User: The target is an ABM domain-containing protein from Lactobacillales: MKVINASFFIKGDQRDNFLSDTKELISETRKEDGCLAYNLYESLEERNTFIMVEIWKDQFAIDTHNQNPLLQNFVSKIADYSLKAPDLKISELGE

The starting binder is a nanobody: EVQLVESGGGLVQPGGSLRLSCAASGFDLIFYLMSWVRQAPGKGLEWIGRIDVFGVIYYNPSLKSLVTISRDNSKNTLYLQMNSLRAEDTATYYCAKGNTGDIGPPDRLDPYDYWGQGTTVTVSS

Predicted complex (target, then binder):
Amino acid sequence: MKVINASFFIKGDQRDNFLSDTKELISETRKEDGCLAYNLYESLEERNTFIMVEIWKDQFAIDTHNQNPLLQNFVSKIADYSLKAPDLKISELGE
Amino acid sequence: EVQLVESGGGLVQPGGSLRLSCAASGFDLIFYLMSWVRQAPGKGLEWIGRIDVFGVIYYNPSLKSLVTISRDNSKNTLYLQMNSLRAEDTATYYCAKGNTGDIGPPDRLDPYDYWGQGTTVTVSS
């Protein structure tokens, strides 16, 4: 299993757009085969700093998710939302 | 205005190394899909590698042992480090900017809408 931590650093005036665009993305991503978790959290100490915590069955599930038009549309707007570049960390869950 | 300017090409002996630069202006390159692509004389375009908005790098498997992509955010510049160069690496090297955050198959060239003029690398003994 793979864990993805994607951090987003959002402009104050883009907060509502970011959250609106992620609403459907989250709902549809949770329906994907191999998506075990897909949850958005906000930092209690740094407003507009978010992390998407994802658990995927395998790399094939991640590669399939990367073809999702909702994800591609969301990613196309990163420059519009962001104060600074997003960060992505991928880990293996041990067995 | 979006502009990409490649530099660092030139004549190099086989086995040598070069670092190519792609200076970007008119946009912040860290927010876009960026690639290196080359064209050998008389040949088609060959994709070298891609870096996406998350900093994830994909390489052409046939070139992976020879190249390293990096970027310097303070200089708004993309780099291509090439090592152990061979005569078949003689080409014009381009950087390209995507207008979307397409994170699909990495060897596609259709996401890229701005291309530099290229810098020529000649590997010759």

Where do they meet?

Advisor: The site spans helical target residues, including N66, L71, V75, I78 and A79, a loop carrying S82, K84, A85 and P86, and the strand residues F8 and L88. All three CDR loops of the nanobody reach it. Numbering is sequential along each chain and follows no antibody scheme. The structures and their effects on binding are all computed predictions, not measurements.

User: Binder V53, in CDR2, rests against target I78 and P86. What's V53->I likely to do to binding?

Advisor: Likely diminish it. The variant has no reliable modelled position on the target, so its contacts can't explain the loss. Isoleucine adds a carbon while keeping valine's branch next to the backbone, a shape that may fit poorly here. The starting design remains the running best.

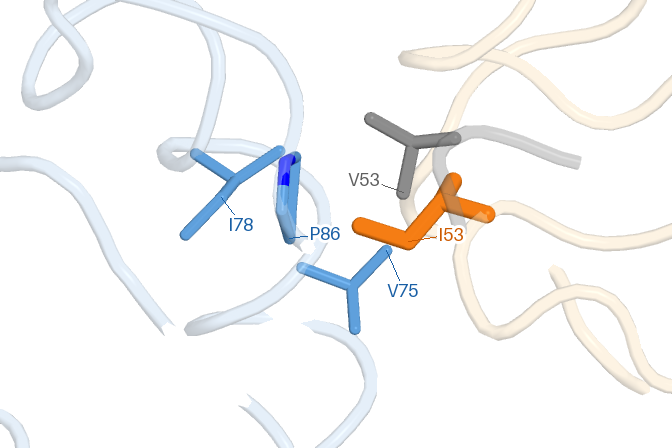
V53->I is shown with target V75, I78 and P86, with the old side chain gray, the new one orange and target residues blue. Here and below, any dashes link polar atoms that lie close in one sampled model; the discussion ignores those that don't recur across predictions.

User: Binder Y32, in CDR1, contacts target A79, and G101, in CDR3, grazes V75 and S76. Tell me whether Y32->H + G101->R leaves binding better or worse than the running best.

Advisor: Worse, by prediction, and neither mutation is kept. No dependable complex emerges. Arginine could crowd the helix where glycine takes almost no room, but the histidine may also be responsible.

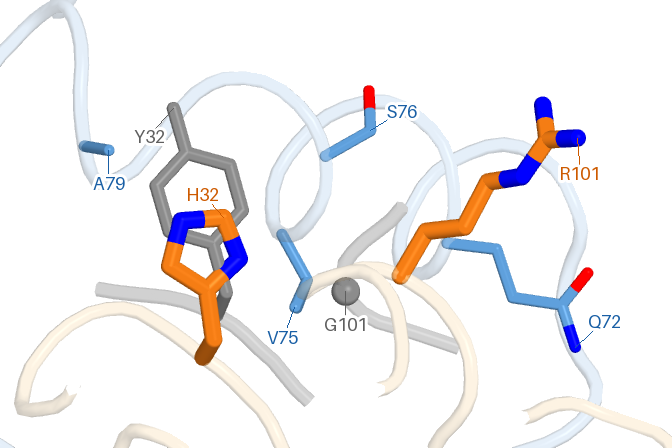
Y32->H + G101->R is shown beside target Q72, V75, S76 and A79.

User: Binder I30, in CDR1, lies against A85 in the target's loop. What does I30->L do to binding?

Advisor: It strengthens predicted binding, and this variant becomes the running best. L30 still meets A85, while its binder neighbor F31 gains contact with target I78. Leucine is about as large and greasy as isoleucine but branches farther from the backbone, which may let CDR1 settle more closely.

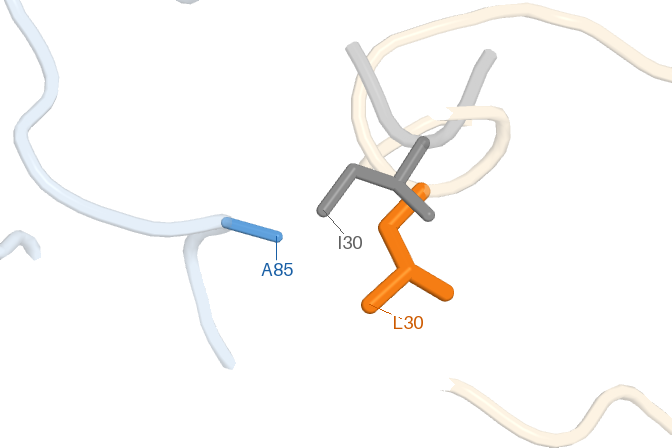
I30->L is shown next to target A85.

User: Binder Y58, in CDR2, brushes target D63 and N66, and G101 skims Q72, V75 and S76. What's Y58->H + G101->D likely to do?

Advisor: Likely diminish binding sharply, so the pair is dropped. The binder can't be placed with confidence. Aspartate may pay a price for shedding water near the nonpolar target V75, though its effect can't be separated from that of replacing Y58.

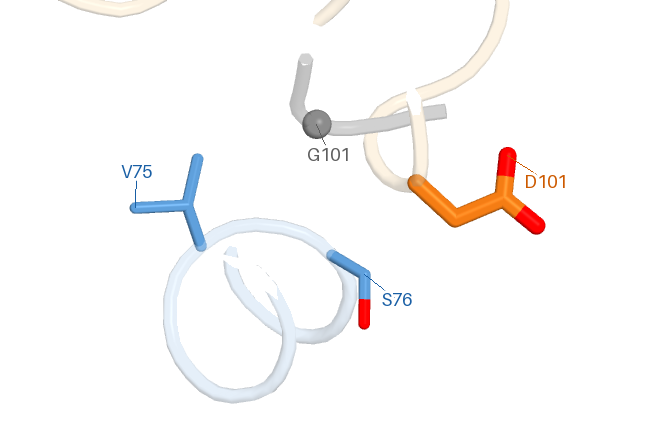
G101->D is shown near target V75 and S76, with the variant laid onto the earlier design's pose.

User: Binder Y32 now only grazes target A79, and V53 sits against P86. Does Y32->S + V53->L leave binding better or worse than the running best?

Advisor: Better, in the prediction, and both mutations join L30 in the running best. S32 makes no consistent target contact, while L53 reaches V75 and I78 as well as P86. Elsewhere, the backbone of binder I103 gains a hydrogen bond to target Q72, and binder F54 loses contact with target F8. Leucine plausibly fills the hydrophobic space between helix and loop more fully, but removing the tyrosine may help too.

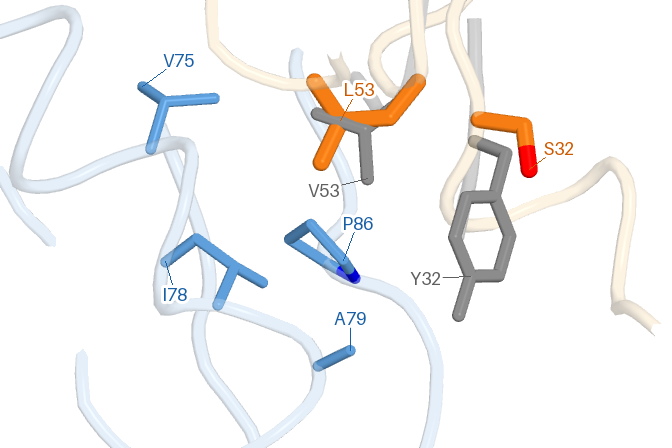
Y32->S + V53->L is shown with target V75, I78, A79 and P86.

User: Binder F54, in CDR2, nestles against target V75, P86 and L88. What does F54->L do to binding?

Advisor: It greatly weakens predicted binding, so F54 stays. The variant finds no trustworthy bound arrangement. Leucine is still hydrophobic, which suggests that this patch needs the reach and broad face of the aromatic ring.

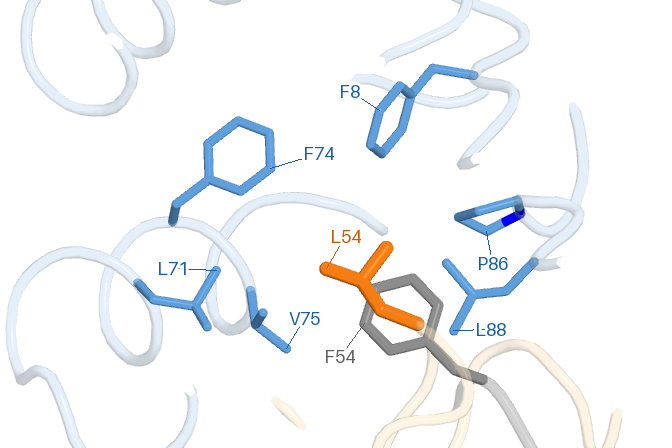
F54->L is shown among target F8, L71, F74, V75, P86 and L88.

User: In CDR3, binder I103 contacts target N66, L71 and V75, with its backbone hydrogen bond to Q72. Binder P105 meets D63, and its backbone hydrogen-bonds to Q67. What's I103->G + P105->G likely to do?

Advisor: Likely diminish binding severely, and the running best is unchanged. Where this variant would sit is uncertain. The glycines remove both a hydrophobic side chain and a rigid ring, probably leaving a looser loop with less surface to offer.

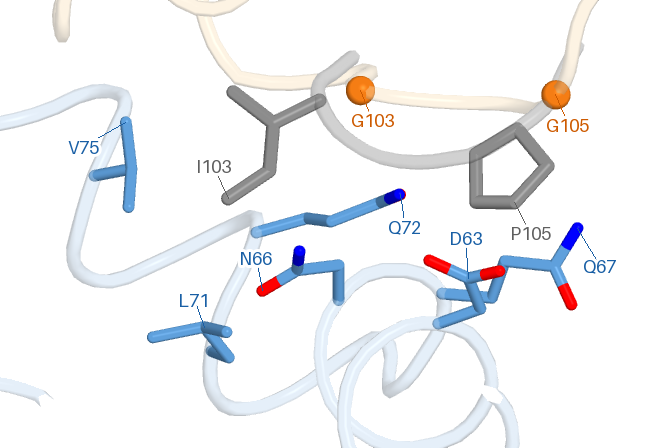
I103->G + P105->G is overlaid on the earlier design's pose, beside target D63, N66, Q67, L71, Q72 and V75.

User: Binder G101 lightly touches target Q72, V75 and S76, and G104 just reaches N66. Tell me whether G101->H + G104->Y leaves binding better or worse.

Advisor: Far worse, as modelled, and neither is carried forward. There is no credible placement to read contacts from. The rings may not fit so near the target, or CDR3 may need backbone angles that glycine adopts most easily.

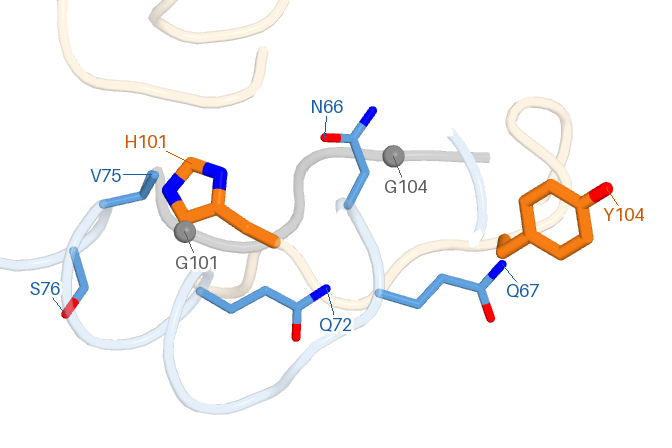
G101->H + G104->Y is shown with target N66, Q67, Q72, V75 and S76.

User: Take binder G104 alone, with its faint contact to target N66. What does G104->R do to binding?

Advisor: It weakens predicted binding by a wide margin, so G104 stays. R104 lies against target Q67, but the hydrogen bond from binder I103 to target Q72 disappears. A large side chain here may distort the loop at a cost that the new contact doesn't repay.

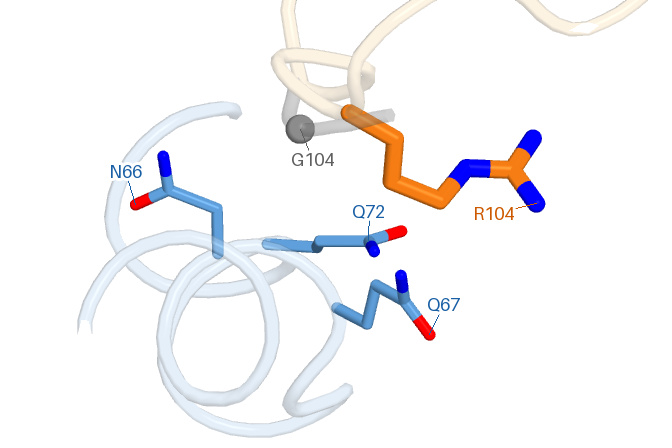
G104->R is shown beside target N66, Q67 and Q72.

User: Binder D107, also in CDR3, has a glancing contact with target Q67. What's D107->T likely to do to binding?

Advisor: Likely nothing. T107 has no lasting contact with the target, which suggests a peripheral position where the negative charge matters little. The running best keeps D107.

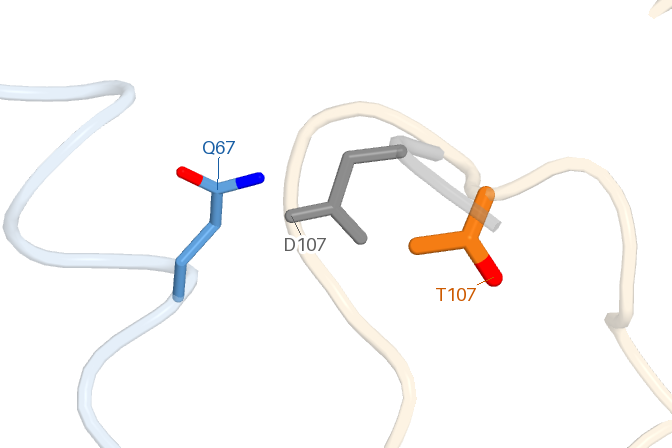
D107->T is shown near target Q67.

User: Binder T100, in CDR3, only brushes target V75. Is binding better or worse than the running best with T100->P?

Advisor: Better, by prediction, and P100 joins L30, S32 and L53 in the running best. The proline itself just grazes V75 and S76, but binder F54 gains contact with target F8 and I78. In exchange, binder I103 loses its hydrogen bond to Q72, and P105 its contact with D63. Proline restricts the backbone, so the benefit may be indirect, through a loop shape that seats F54 better.

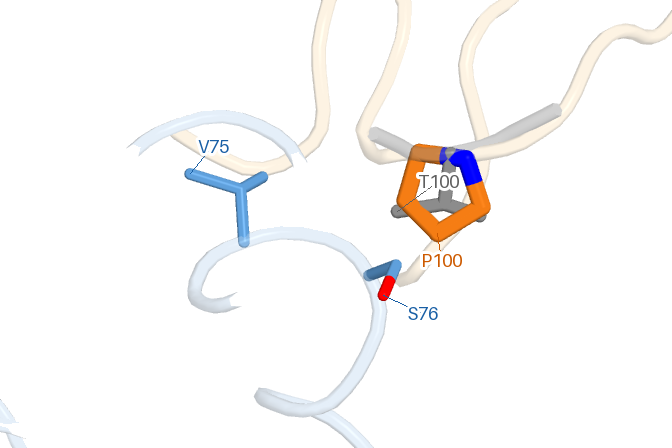
T100->P is shown with target V75 and S76.

User: Binder F31, in CDR1, spreads across target I78, A79, S82, K84, A85 and P86. What does F31->I do to binding?

Advisor: It weakens computed binding a great deal, and F31 is retained. I31 holds on to only A79 and A85. Binder L30 also loses target A85, and binder F54 loses target I78. The smaller side chain apparently can't bridge helix and loop as the ring does, and the loss seems to unsettle its neighbors.

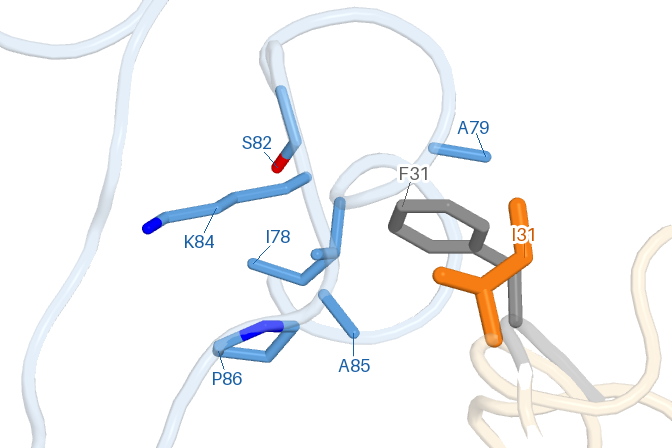
F31->I is shown among target I78, A79, S82, K84, A85 and P86.

User: With binder F31 covering that same stretch of helix and loop, what's F31->P likely to do?

Advisor: Likely diminish binding drastically, so it isn't adopted. The modelled complex is too uncertain to give contacts. Proline lacks the reach of phenylalanine and may also bend CDR1 out of shape.

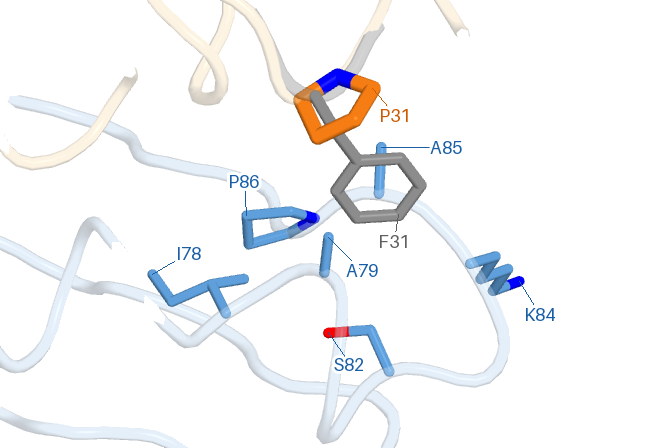
F31->P is laid onto the earlier design's pose, with target I78, A79, S82, K84, A85 and P86.

User: Binder I103 now rests on target N66 and L71. Tell me whether I103->G alone leaves binding better or worse.

Advisor: Far worse, in the prediction, and I103 stays. No well-defined binding position remains. Removing this side chain is damaging even with P105 in place, probably through lost hydrophobic contact and added flexibility.

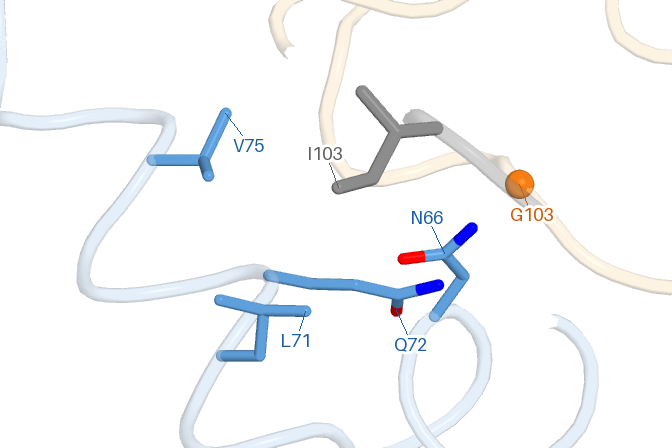
I103->G is shown beside target N66, L71, Q72 and V75.

User: Binder L53 contacts target V75, I78 and P86, while I103 contacts N66 and L71. What does L53->I + I103->G do to binding?

Advisor: It weakens predicted binding heavily, and both are discarded. I53 keeps V75 and I78 but loses P86, and G103 merely skims N66 and Q72. Binder F54 also parts from target I78, and binder P105 from target Q67. Since I103->G is very harmful alone, the share due to I53 is unclear, though a poor fit would agree with V53->I.

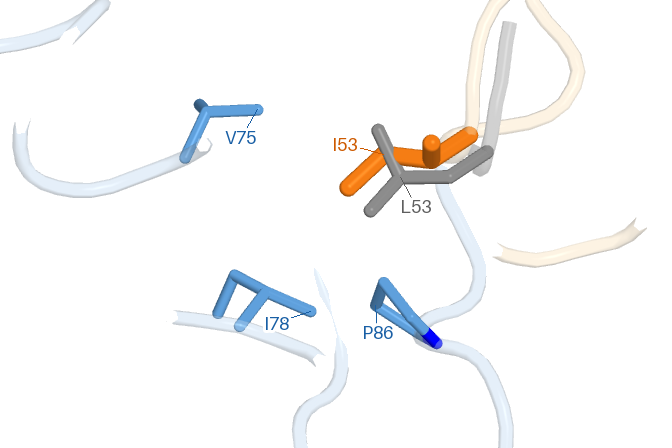
L53->I is shown with target V75, I78 and P86.

User: Starting again from binder I103 against target N66 and L71, what's I103->L likely to do to binding?

Advisor: Likely diminish it, so the running best stands. L103 keeps N66 but contacts V75 in place of L71. The two side chains are the same size, so isoleucine's branching seems to suit this spot better.

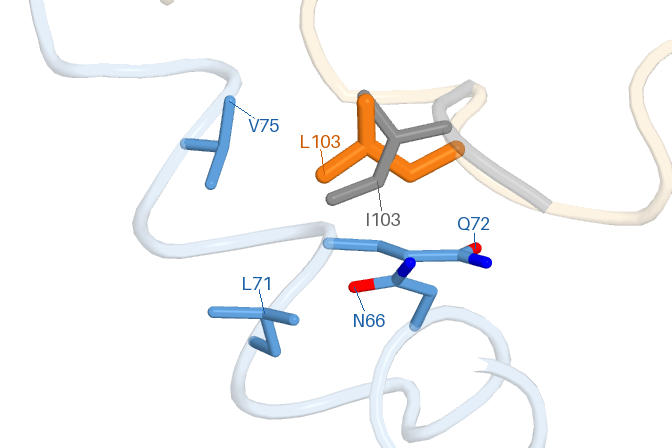
I103->L is shown near target N66, L71, Q72 and V75.

User: Which design comes out best overall?

Advisor: The one carrying I30->L + Y32->S + V53->L + T100->P: EVQLVESGGGLVQPGGSLRLSCAASGFDLLFSLMSWVRQAPGKGLEWIGRIDLFGVIYYNPSLKSLVTISRDNSKNTLYLQMNSLRAEDTATYYCAKGNPGDIGPPDRLDPYDYWGQGTTVTVSS

It is predicted to bind far better than the starting design, and its interface is modelled with confidence.

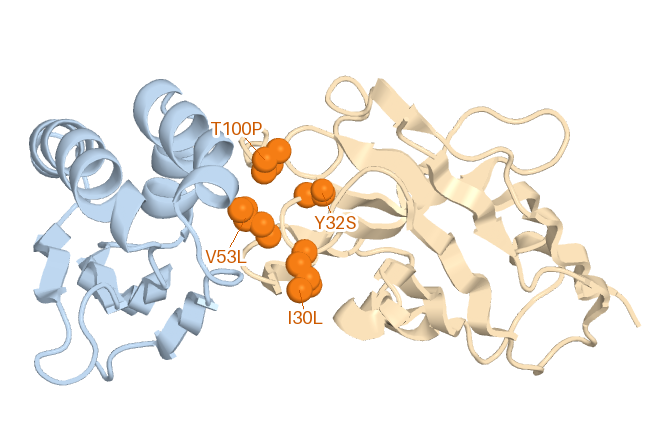
The whole final complex is shown with the target pale blue, the binder pale orange and the side chains that differ from the start as orange spheres.

User: What does this target want from a binder?

Advisor: The predictions favor a largely hydrophobic interface built around two binder phenylalanines. F31 spans the target's helix and loop from I78 to P86, while F54 covers F8, V75, I78, P86 and L88.

Around them, the shape of each aliphatic side chain matters. Leucine is favored at binder position 30, against target A85, and isoleucine at 103, against N66 and L71. Leucine at 53 meets V75, I78 and P86, although its benefit is seen only together with serine at 32. In CDR3, proline is favored at 100, probably for the loop's shape, and P105 lies against target Q67.

The predictions argue against shrinking either phenylalanine, putting isoleucine at 53, replacing I103 with glycine or leucine, or putting a bulky residue at 104. Keeping G101 looks prudent too, though every loss there involves a second mutation.